The target is a pyridoxamine 5'-phosphate oxidase N-terminal domain-containing protein.

Target sequence: MLSDNTKEFLAGNHQAVLTTFRRDGGAQMSIITVGAYRAGAAFTTTDDRAKLMNLKRNPRCSLLVSQDSWRSYVVLEGQAHVLAADNTDAEELKHALRDVYRSASGGKEHPDWDDYDRAMVEDKRAAVVVVPDRVYGTAV

Starting binder sequence: SAAIEAVKARIRARAPEILADSRFRIFPRDALDDDPPDDDDEGWRSPEAQARRLRRLQRFLRAFEASR

A model of the two together, with the target as the first chain:
Amino acid sequence: MLSDNTKEFLAGNHQAVLTTFRRDGGAQMSIITVGAYRAGAAFTTTDDRAKLMNLKRNPRCSLLVSQDSWRSYVVLEGQAHVLAADNTDAEELKHALRDVYRSASGGKEHPDWDDYDRAMVEDKRAAVVVVPDRVYGTAV
Amino acid sequence: SAAIEAVKARIRARAPEILADSRFRIFPRDALDDDPPDDDDEGWRSPEAQARRLRRLQRFLRAFEASR
Repeated sequence: MLSDNTKEFLAGNHQAVLTTFRRDGGAQMSIITVGAYRAGAAFTTTDDRAKLMNLKRNPRCSLLVSQDSWRSYVVLEGQAHVLAADNTDAEELKHALRDVYRSASGGKEHPDWDDYDRAMVEDKRAAVVVVPDRVYGTAV
Repeated sequence: SAAIEAVKARIRARAPEILADSRFRIFPRDALDDDPPDDDDEGWRSPEAQARRLRRLQRFLRAFEASR
């Protein structure tokens, strides 16, 4: 679904602004680190963050991924899919969280995957996959 | 909480070094860029959620300092 240009941009640029929506419909933005994952882009977060609470209520979102200079960007507008302990097999979630880490870090391995996995369980960390139905921006 | 804010301040003081290192830049954005949820969302204020948040921040800072 993503074009080759968009995939390449996501492989090289990981800083992003996520827009989610509060109960009153107001936009709530946060800065996250993302990487290409499955049919979109993904990041991880925890259940005590507004972005995750908003997405569980309304999965519609926009993810603006930018280069460091902010001169070029891509927006993935679509739906968030939340992978968490309450809806995903523990082994599947472990590997999803590891894969998102690899992608968001530009392909790096975590120095101690066992410790990473333990922290993810302790933190109740979720993976969020933004699957776009619209893609736009200067780098598209 | 005062403990959370103290740890966040220490992480902020090291932000240029942290953001330059791809091993660590993933967590600082999530840990530092925190707007509270809507007033209706009660769980983030619980003592348990606050303790988890503090442990996450402390774990991150320890790992970063050990890597220096």

All structures and binding effects described here are computed predictions, not measurements.

## Round 1: D38E

The D38E substitution is predicted to be neutral for affinity. It lengthens an acidic side chain in a binder loop, but neither version docks convincingly, so contacts offer no explanation. The starting design remains the running best.

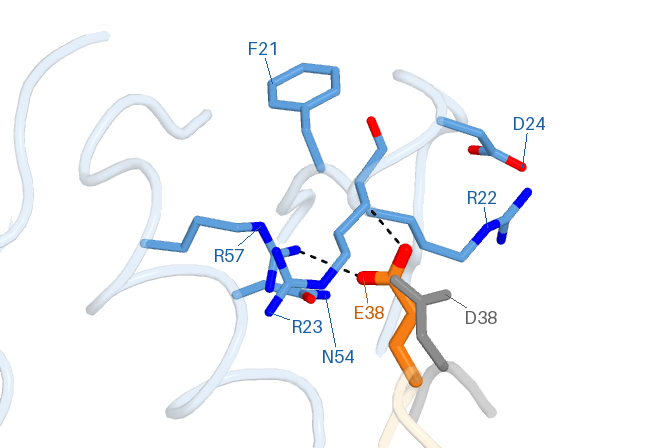
D38E near target R22, R23 and R57, with the old side chain gray, the new one orange and target residues blue. Here and below, any dashes link polar atoms that lie close in one sampled model; the text goes by what most predictions agree on, which may be fewer bonds.

## Round 2: W44Y

For the W44Y variant, predicted affinity holds steady. A smaller aromatic ring in binder helix 3 leaves the binding position uncertain, and the substitution is set aside.

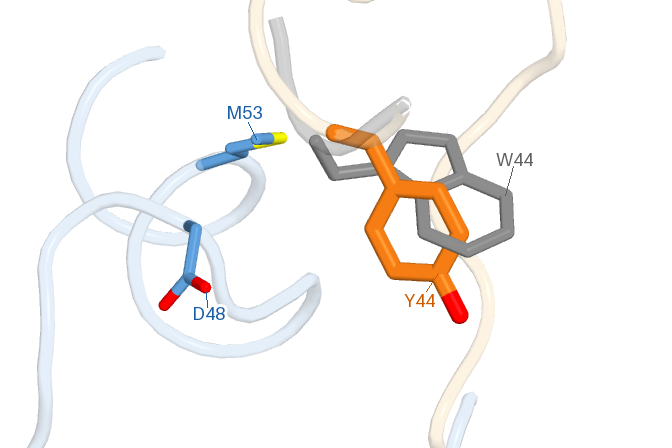
W44Y with target D48 and M53.

## Round 3: R29Y, A31L, D38E, W44Y

Introducing R29Y, A31L, D38E and W44Y increases predicted affinity, giving a new running best with a credible pose. In binder helix 2, Y29 rests on target I31 and I32, a hydrophobic surface suited to a ring, while L31 grazes target R49. Binder E38 lies against target R22 and R23, hydrogen-bonds to the latter's backbone and forms a salt bridge with target R57. Binder Y44 makes only glancing contact. Since D38E and W44Y did nothing alone, the gain probably involves the helix 2 changes or the combination.

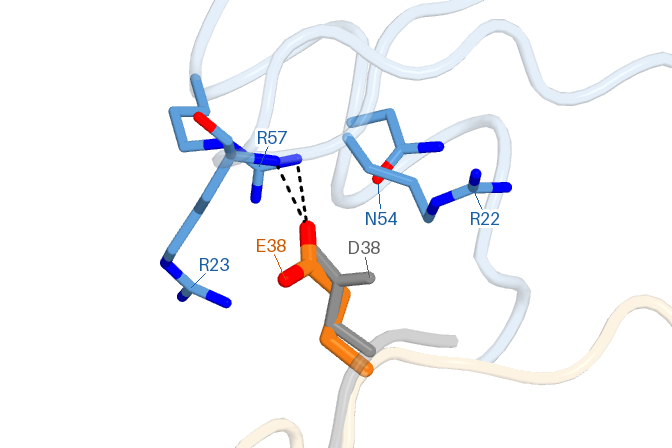
D38E with target R22, R23, N54 and R57.

## Round 4: S22P, I26V, D35Q, R52K

The S22P, I26V, D35Q, R52K variant is a keeper, predicted to bind better. Binder position 22 trades target S105 for K108, and V26 sits against target Y101, A104 and S105. In the loop, Q35 leaves target A50 and K51 to hydrogen-bond with target Q28 and the M29 backbone. In helix 4, K52 keeps the salt bridge to target D47 without crowding the like-charged target K124, while binder R56 gains polar contacts with target T46, D47 and D123. Any of these could contribute, and all four substitutions carry forward.

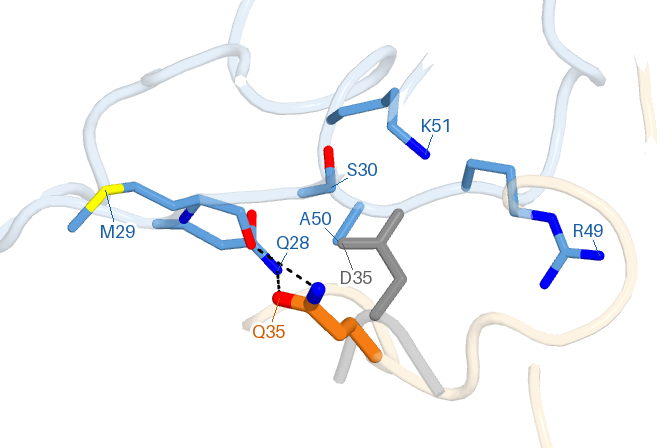
D35Q with target Q28, M29, A50 and K51.

## Round 5: R25F, Y44V

The R25F and Y44V substitutions sharply reduce predicted affinity. Binder R25 hydrogen-bonds to target Q15, reaches target T33 through its backbone and pairs with target D68. Phenylalanine, uncharged and nonpolar, only brushes target A104 and S105. Binder V44 gains target M53, but the lost polar anchor plausibly matters more. Neither is kept.

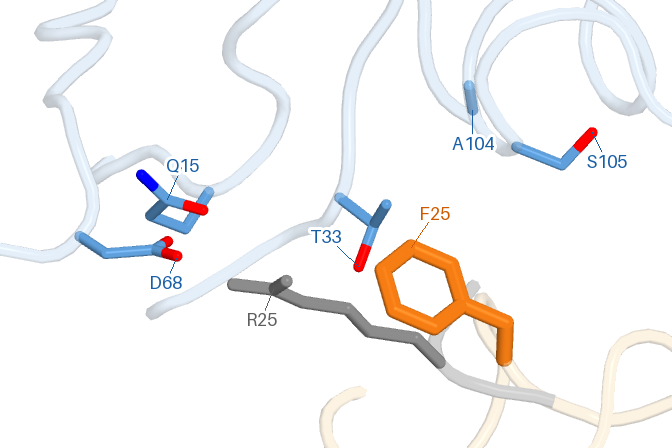
R25F with target Q15, T33, D68, A104 and S105.

## Round 6: R23Q, Q35M, R56K, R59I

For the R23Q, Q35M, R56K, R59I variant, predicted affinity declines steeply. Binder Q23 shifts from target K108 to P111, and M35 loses the glutamine's hydrogen bonds. Binder K56 retains a salt bridge to target D48 but not to D47 or D123, and I59 gives up target A119, E122 and D123. Weaker pairing between helix 4 and this acidic patch is a likely cost. The running best stands.

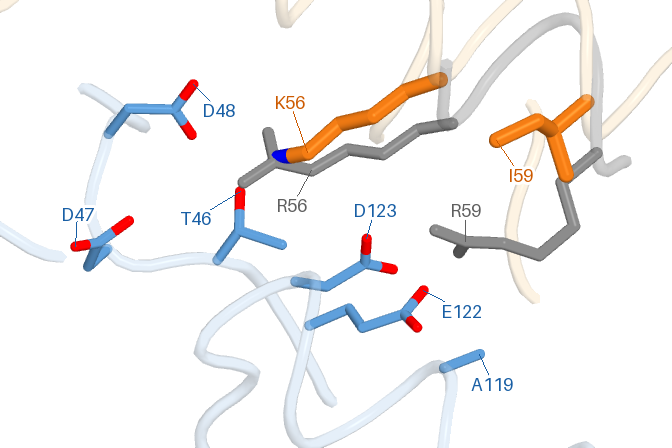
R56K and R59I with target D47, D48, E122 and D123.

## Round 7: R23E, F27S, Q35L, E38Y

Introducing R23E, F27S, Q35L and E38Y greatly decreases predicted affinity, and no reliable pose survives. Serine is too small to replace binder F27 among target Y101, Y116, M120 and R125. The loop also loses Q35's polar tip and E38's charge. The causes cannot be separated, and the set is discarded.

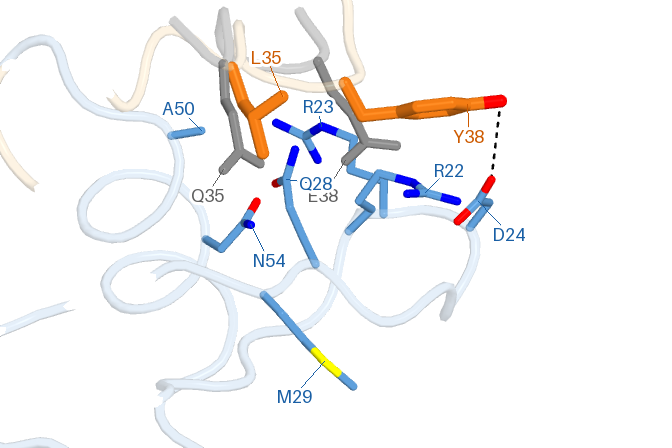
E38Y and Q35L with target R22, R23, Q28 and M29.

## Round 8: R23E, Y29W, E38R, D39Y

The R23E, Y29W, E38R, D39Y variant is dropped, with far weaker predicted binding and no settled pose. Binder E38 and D39 had paired with target R57 and R23, respectively. Replacing them with a cation and a ring probably spoils the match to this basic patch, though the other substitutions may contribute.

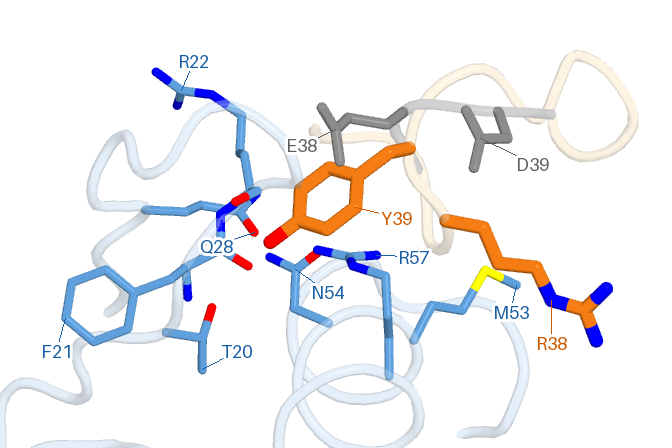
E38R and D39Y, laid onto the earlier pose, near target R22 and R57.

## Round 9: D41E

The D41E substitution reduces predicted affinity and is not kept. Neither residue at this helix 3 position touches the target consistently. Binder R23 and F27 lose target Y101, and binder R25 loses target T33, suggesting an indirect shift of helix 2.

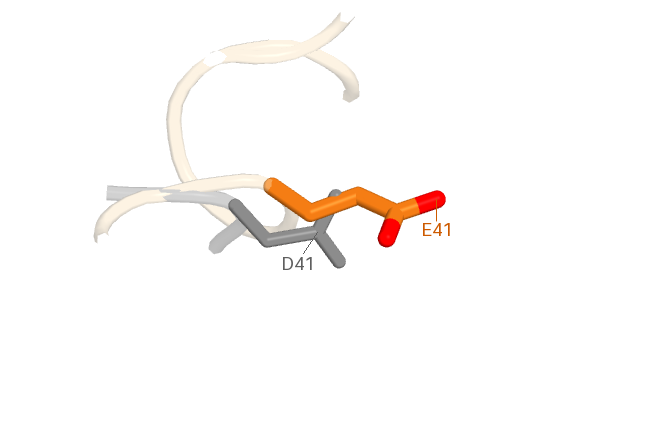
D41E, with no target residue close enough to draw.

## Round 10: R23L

For the R23L variant, predicted affinity is about the same. Leucine preserves the binder's backbone hydrogen bond to target Y101 and its packing against target K108, so the charge appears dispensable. The running best retains arginine.

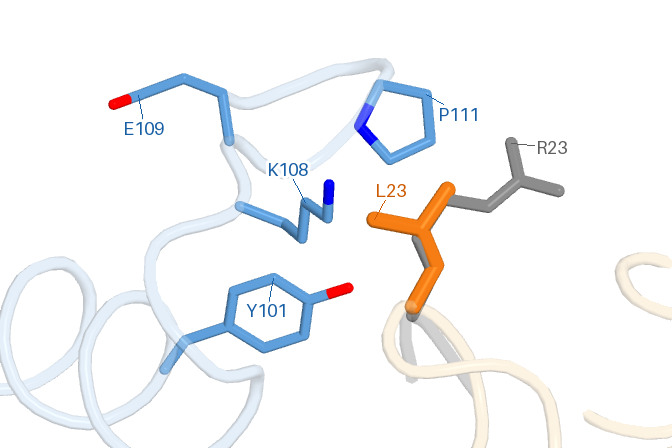
R23L with target Y101, K108 and P111.

## Round 11: R23L, R25E, Y44H, R53N

Introducing R23L, R25E, Y44H and R53N lowers predicted affinity substantially. Binder E25 holds none of the arginine's partners, plausibly because target D68 repels it. Binder N53 exchanges a salt bridge with target D48 for a hydrogen bond to target R49. Binder L23 and F27 loosen, and H44 has no lasting contact. R23L was neutral alone, so suspicion falls on the others. None carries forward.

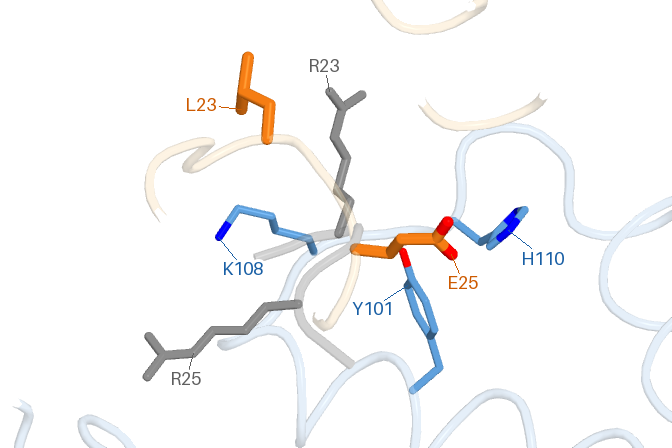
R25E and R23L, with the old binder laid onto the new pose, near target Y101, K108 and H110.

## Round 12: P28A

The P28A variant is predicted to bind better and becomes the running best. Neither residue engages the target steadily, and binder R56 even loses its bonds to target D47 and the D123 backbone, so contacts do not explain the gain. Alanine may suit helix 2 better, since proline lacks a backbone hydrogen-bond donor.

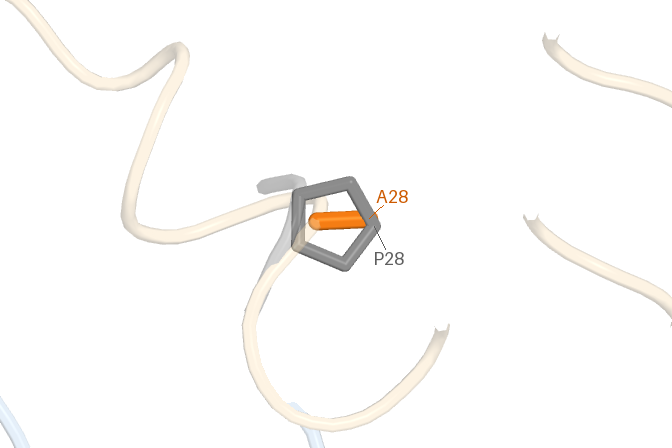
P28A, with no target residue within drawing range.

## Round 13: F27L, D30E, D39E, R59A

The F27L, D30E, D39E and R59A substitutions greatly reduce predicted affinity. Binder L27 only skims target T44 and R125, leaving the ring's hydrophobic site, and A59 forfeits the salt bridges to target E122 and D123. Binder E30 keeps target T45 and R125 while switching a salt bridge from target K51 to R49, and E39 adds target R57. The longer acids apparently cannot offset the losses, and the running best stays.

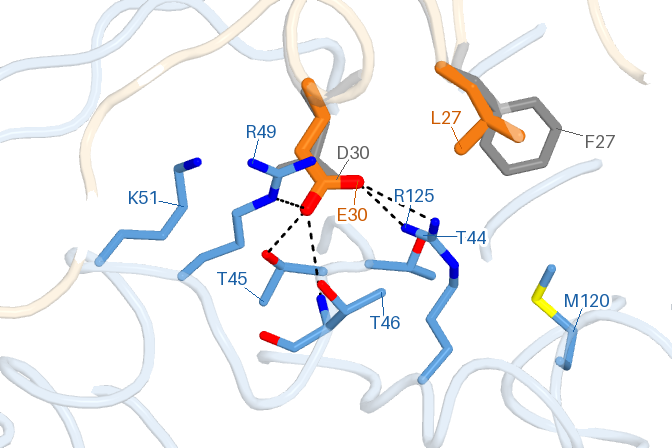
D30E and F27L with target T45, R49, K51, M120 and R125.

## Round 14: P22E, V26K, L31I, E38R

For the P22E, V26K, L31I, E38R variant, predicted affinity falls sharply and docking becomes uncertain. Charges replace the compact binder residues that lay against target Y101, A104, S105 and K108, and position 38 again offers a cation to the target's arginines. Either mismatch could be responsible, and nothing is retained.

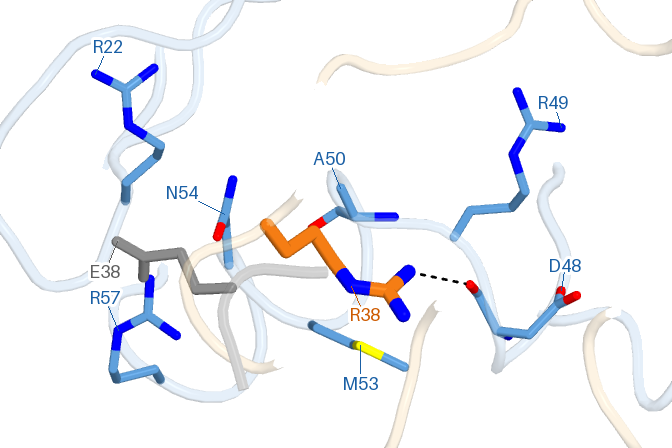
E38R with target R22, N54 and R57.

## Round 15: F27L, Y29R

Introducing F27L and Y29R decreases predicted affinity. Binder R29 covers target I31 and I32 and hydrogen-bonds to target Q15, but L27 again misses target Y101, Y116 and M120. That repeated loss suggests position 27 needs the larger ring, although Y29R may share the blame. Both are set aside.

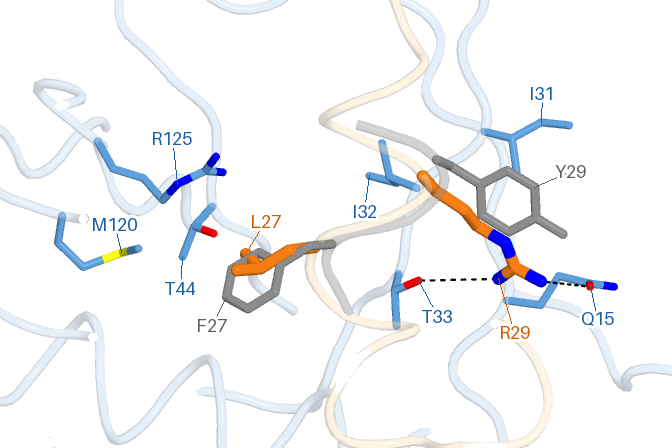
Y29R and F27L with target Q15, I31, I32, M120 and R125.

## Round 16: D41E, Q58R

The D41E, Q58R variant is kept as the running best, with stronger predicted binding. Neither position contacts the target steadily. Elsewhere, binder P37 gains target A50, and binder E38 no longer sits near the like-charged target D24. D41E alone was unfavorable in round 9, so Q58R, the pairing or the intervening P28A may account for the difference.

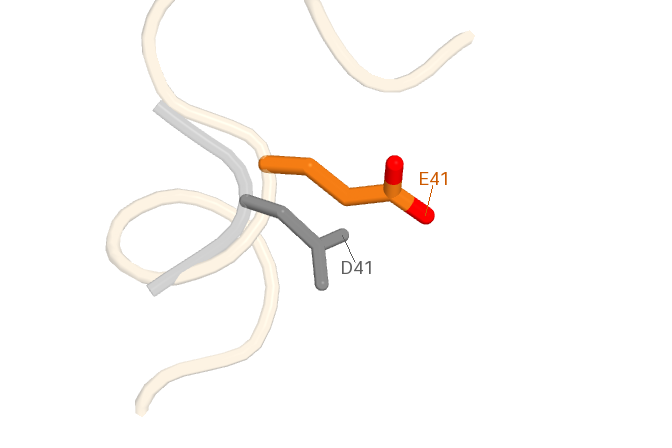
D41E, with no target residue near enough to show.

## Round 17: Y29L

The Y29L substitution reduces predicted affinity and is not adopted. Leucine still touches target I31, and binder E38 gains a salt bridge to target R23, so contacts leave the decline unexplained. Tyrosine's broad ring may simply fit this surface better.

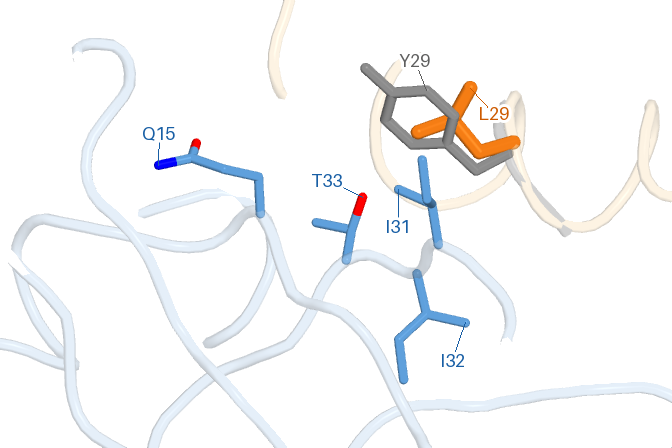
Y29L with target Q15, I31, I32 and T33.

## Round 18: V26N, Y29K

For the V26N, Y29K variant, predicted affinity declines markedly. Binder N26 moves from target Y101, A104 and S105 to T33, where binder K29 also forms a hydrogen bond. Binder R25 loses all its partners, suggesting that these polar replacements unseat helix 2. The running best is unchanged.

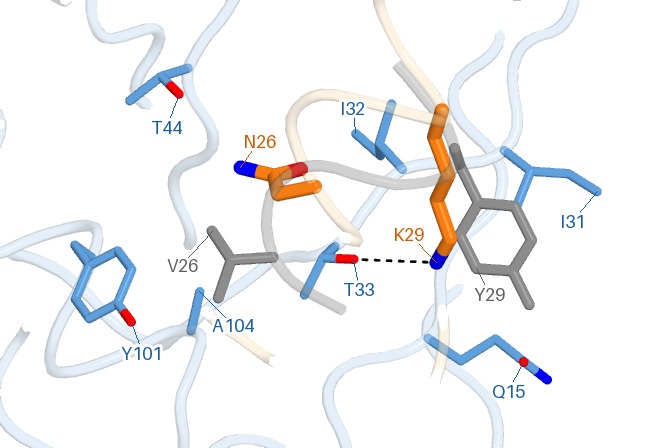
Y29K and V26N with target I31, T33, Y101 and A104.

## Round 19: R23Y, R56H

Introducing R23Y and R56H strongly decreases predicted affinity. Binder Y23 keeps its contacts and adds target P111. The shorter, largely neutral H56 hydrogen-bonds to target D123 but loses target T46 and the D48 salt bridge, making it the likelier cause. Binder R25 also releases target Q15. The pair is discarded.

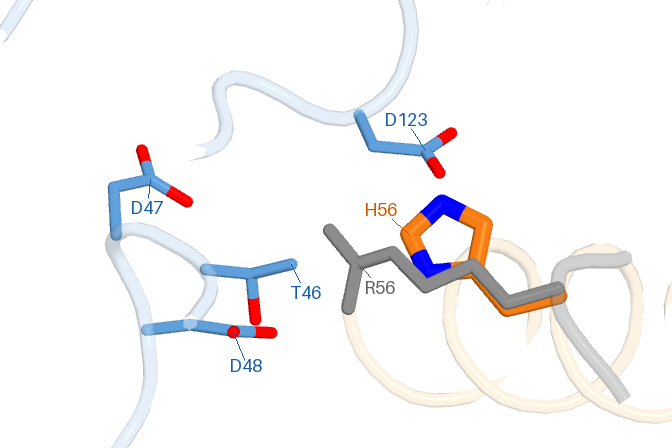
R56H with target T46, D47, D48 and D123.

## What the predictions favor

The best design overall comes from round 16, with a confident modelled interface and far stronger predicted binding than the start. It carries S22P, I26V, P28A, R29Y, A31L, D35Q, D38E, D41E, W44Y, R52K and Q58R.

Final binder sequence: SAAIEAVKARIRARAPEILADPRFRVFAYDLLDDQPPEDDEEGYRSPEAQAKRLRRLRRFLRAFEASR

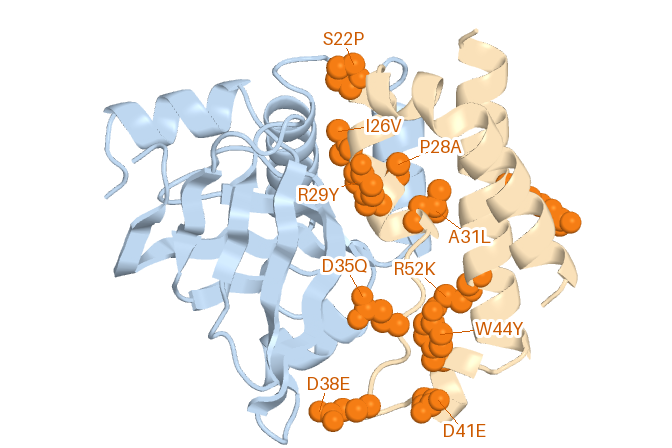
The final complex, with the target pale blue, the binder pale orange and side chains that differ from the start as orange spheres.

In binder helix 2, the predictions favor compact nonpolar residues at 22 and 26 against target Y101, A104, S105 and K108, phenylalanine at 27 among target Y101, Y116 and M120, and tyrosine at 29 on target I31. Alanine is preferred to proline at 28, and position 23 tolerates leucine.

Around that core, they favor complementary charges. Binder R25 meets target D68, and binder R53, R56 and R59 face target D48, E122 and D123. Binder D30 and D33 serve the basic patch at target K51 and R125, while binder E38 and D39 serve target R23 and R57. Binder Q35 supplies hydrogen bonds at target Q28 and M29.

The changes to avoid are shrinking the rings at 27 and 29, making 26 polar, replacing the arginines at 25, 56 and 59, and removing the negative charge at 38. Apart from Y29L, these were tested only in combinations, so their individual predicted costs remain uncertain.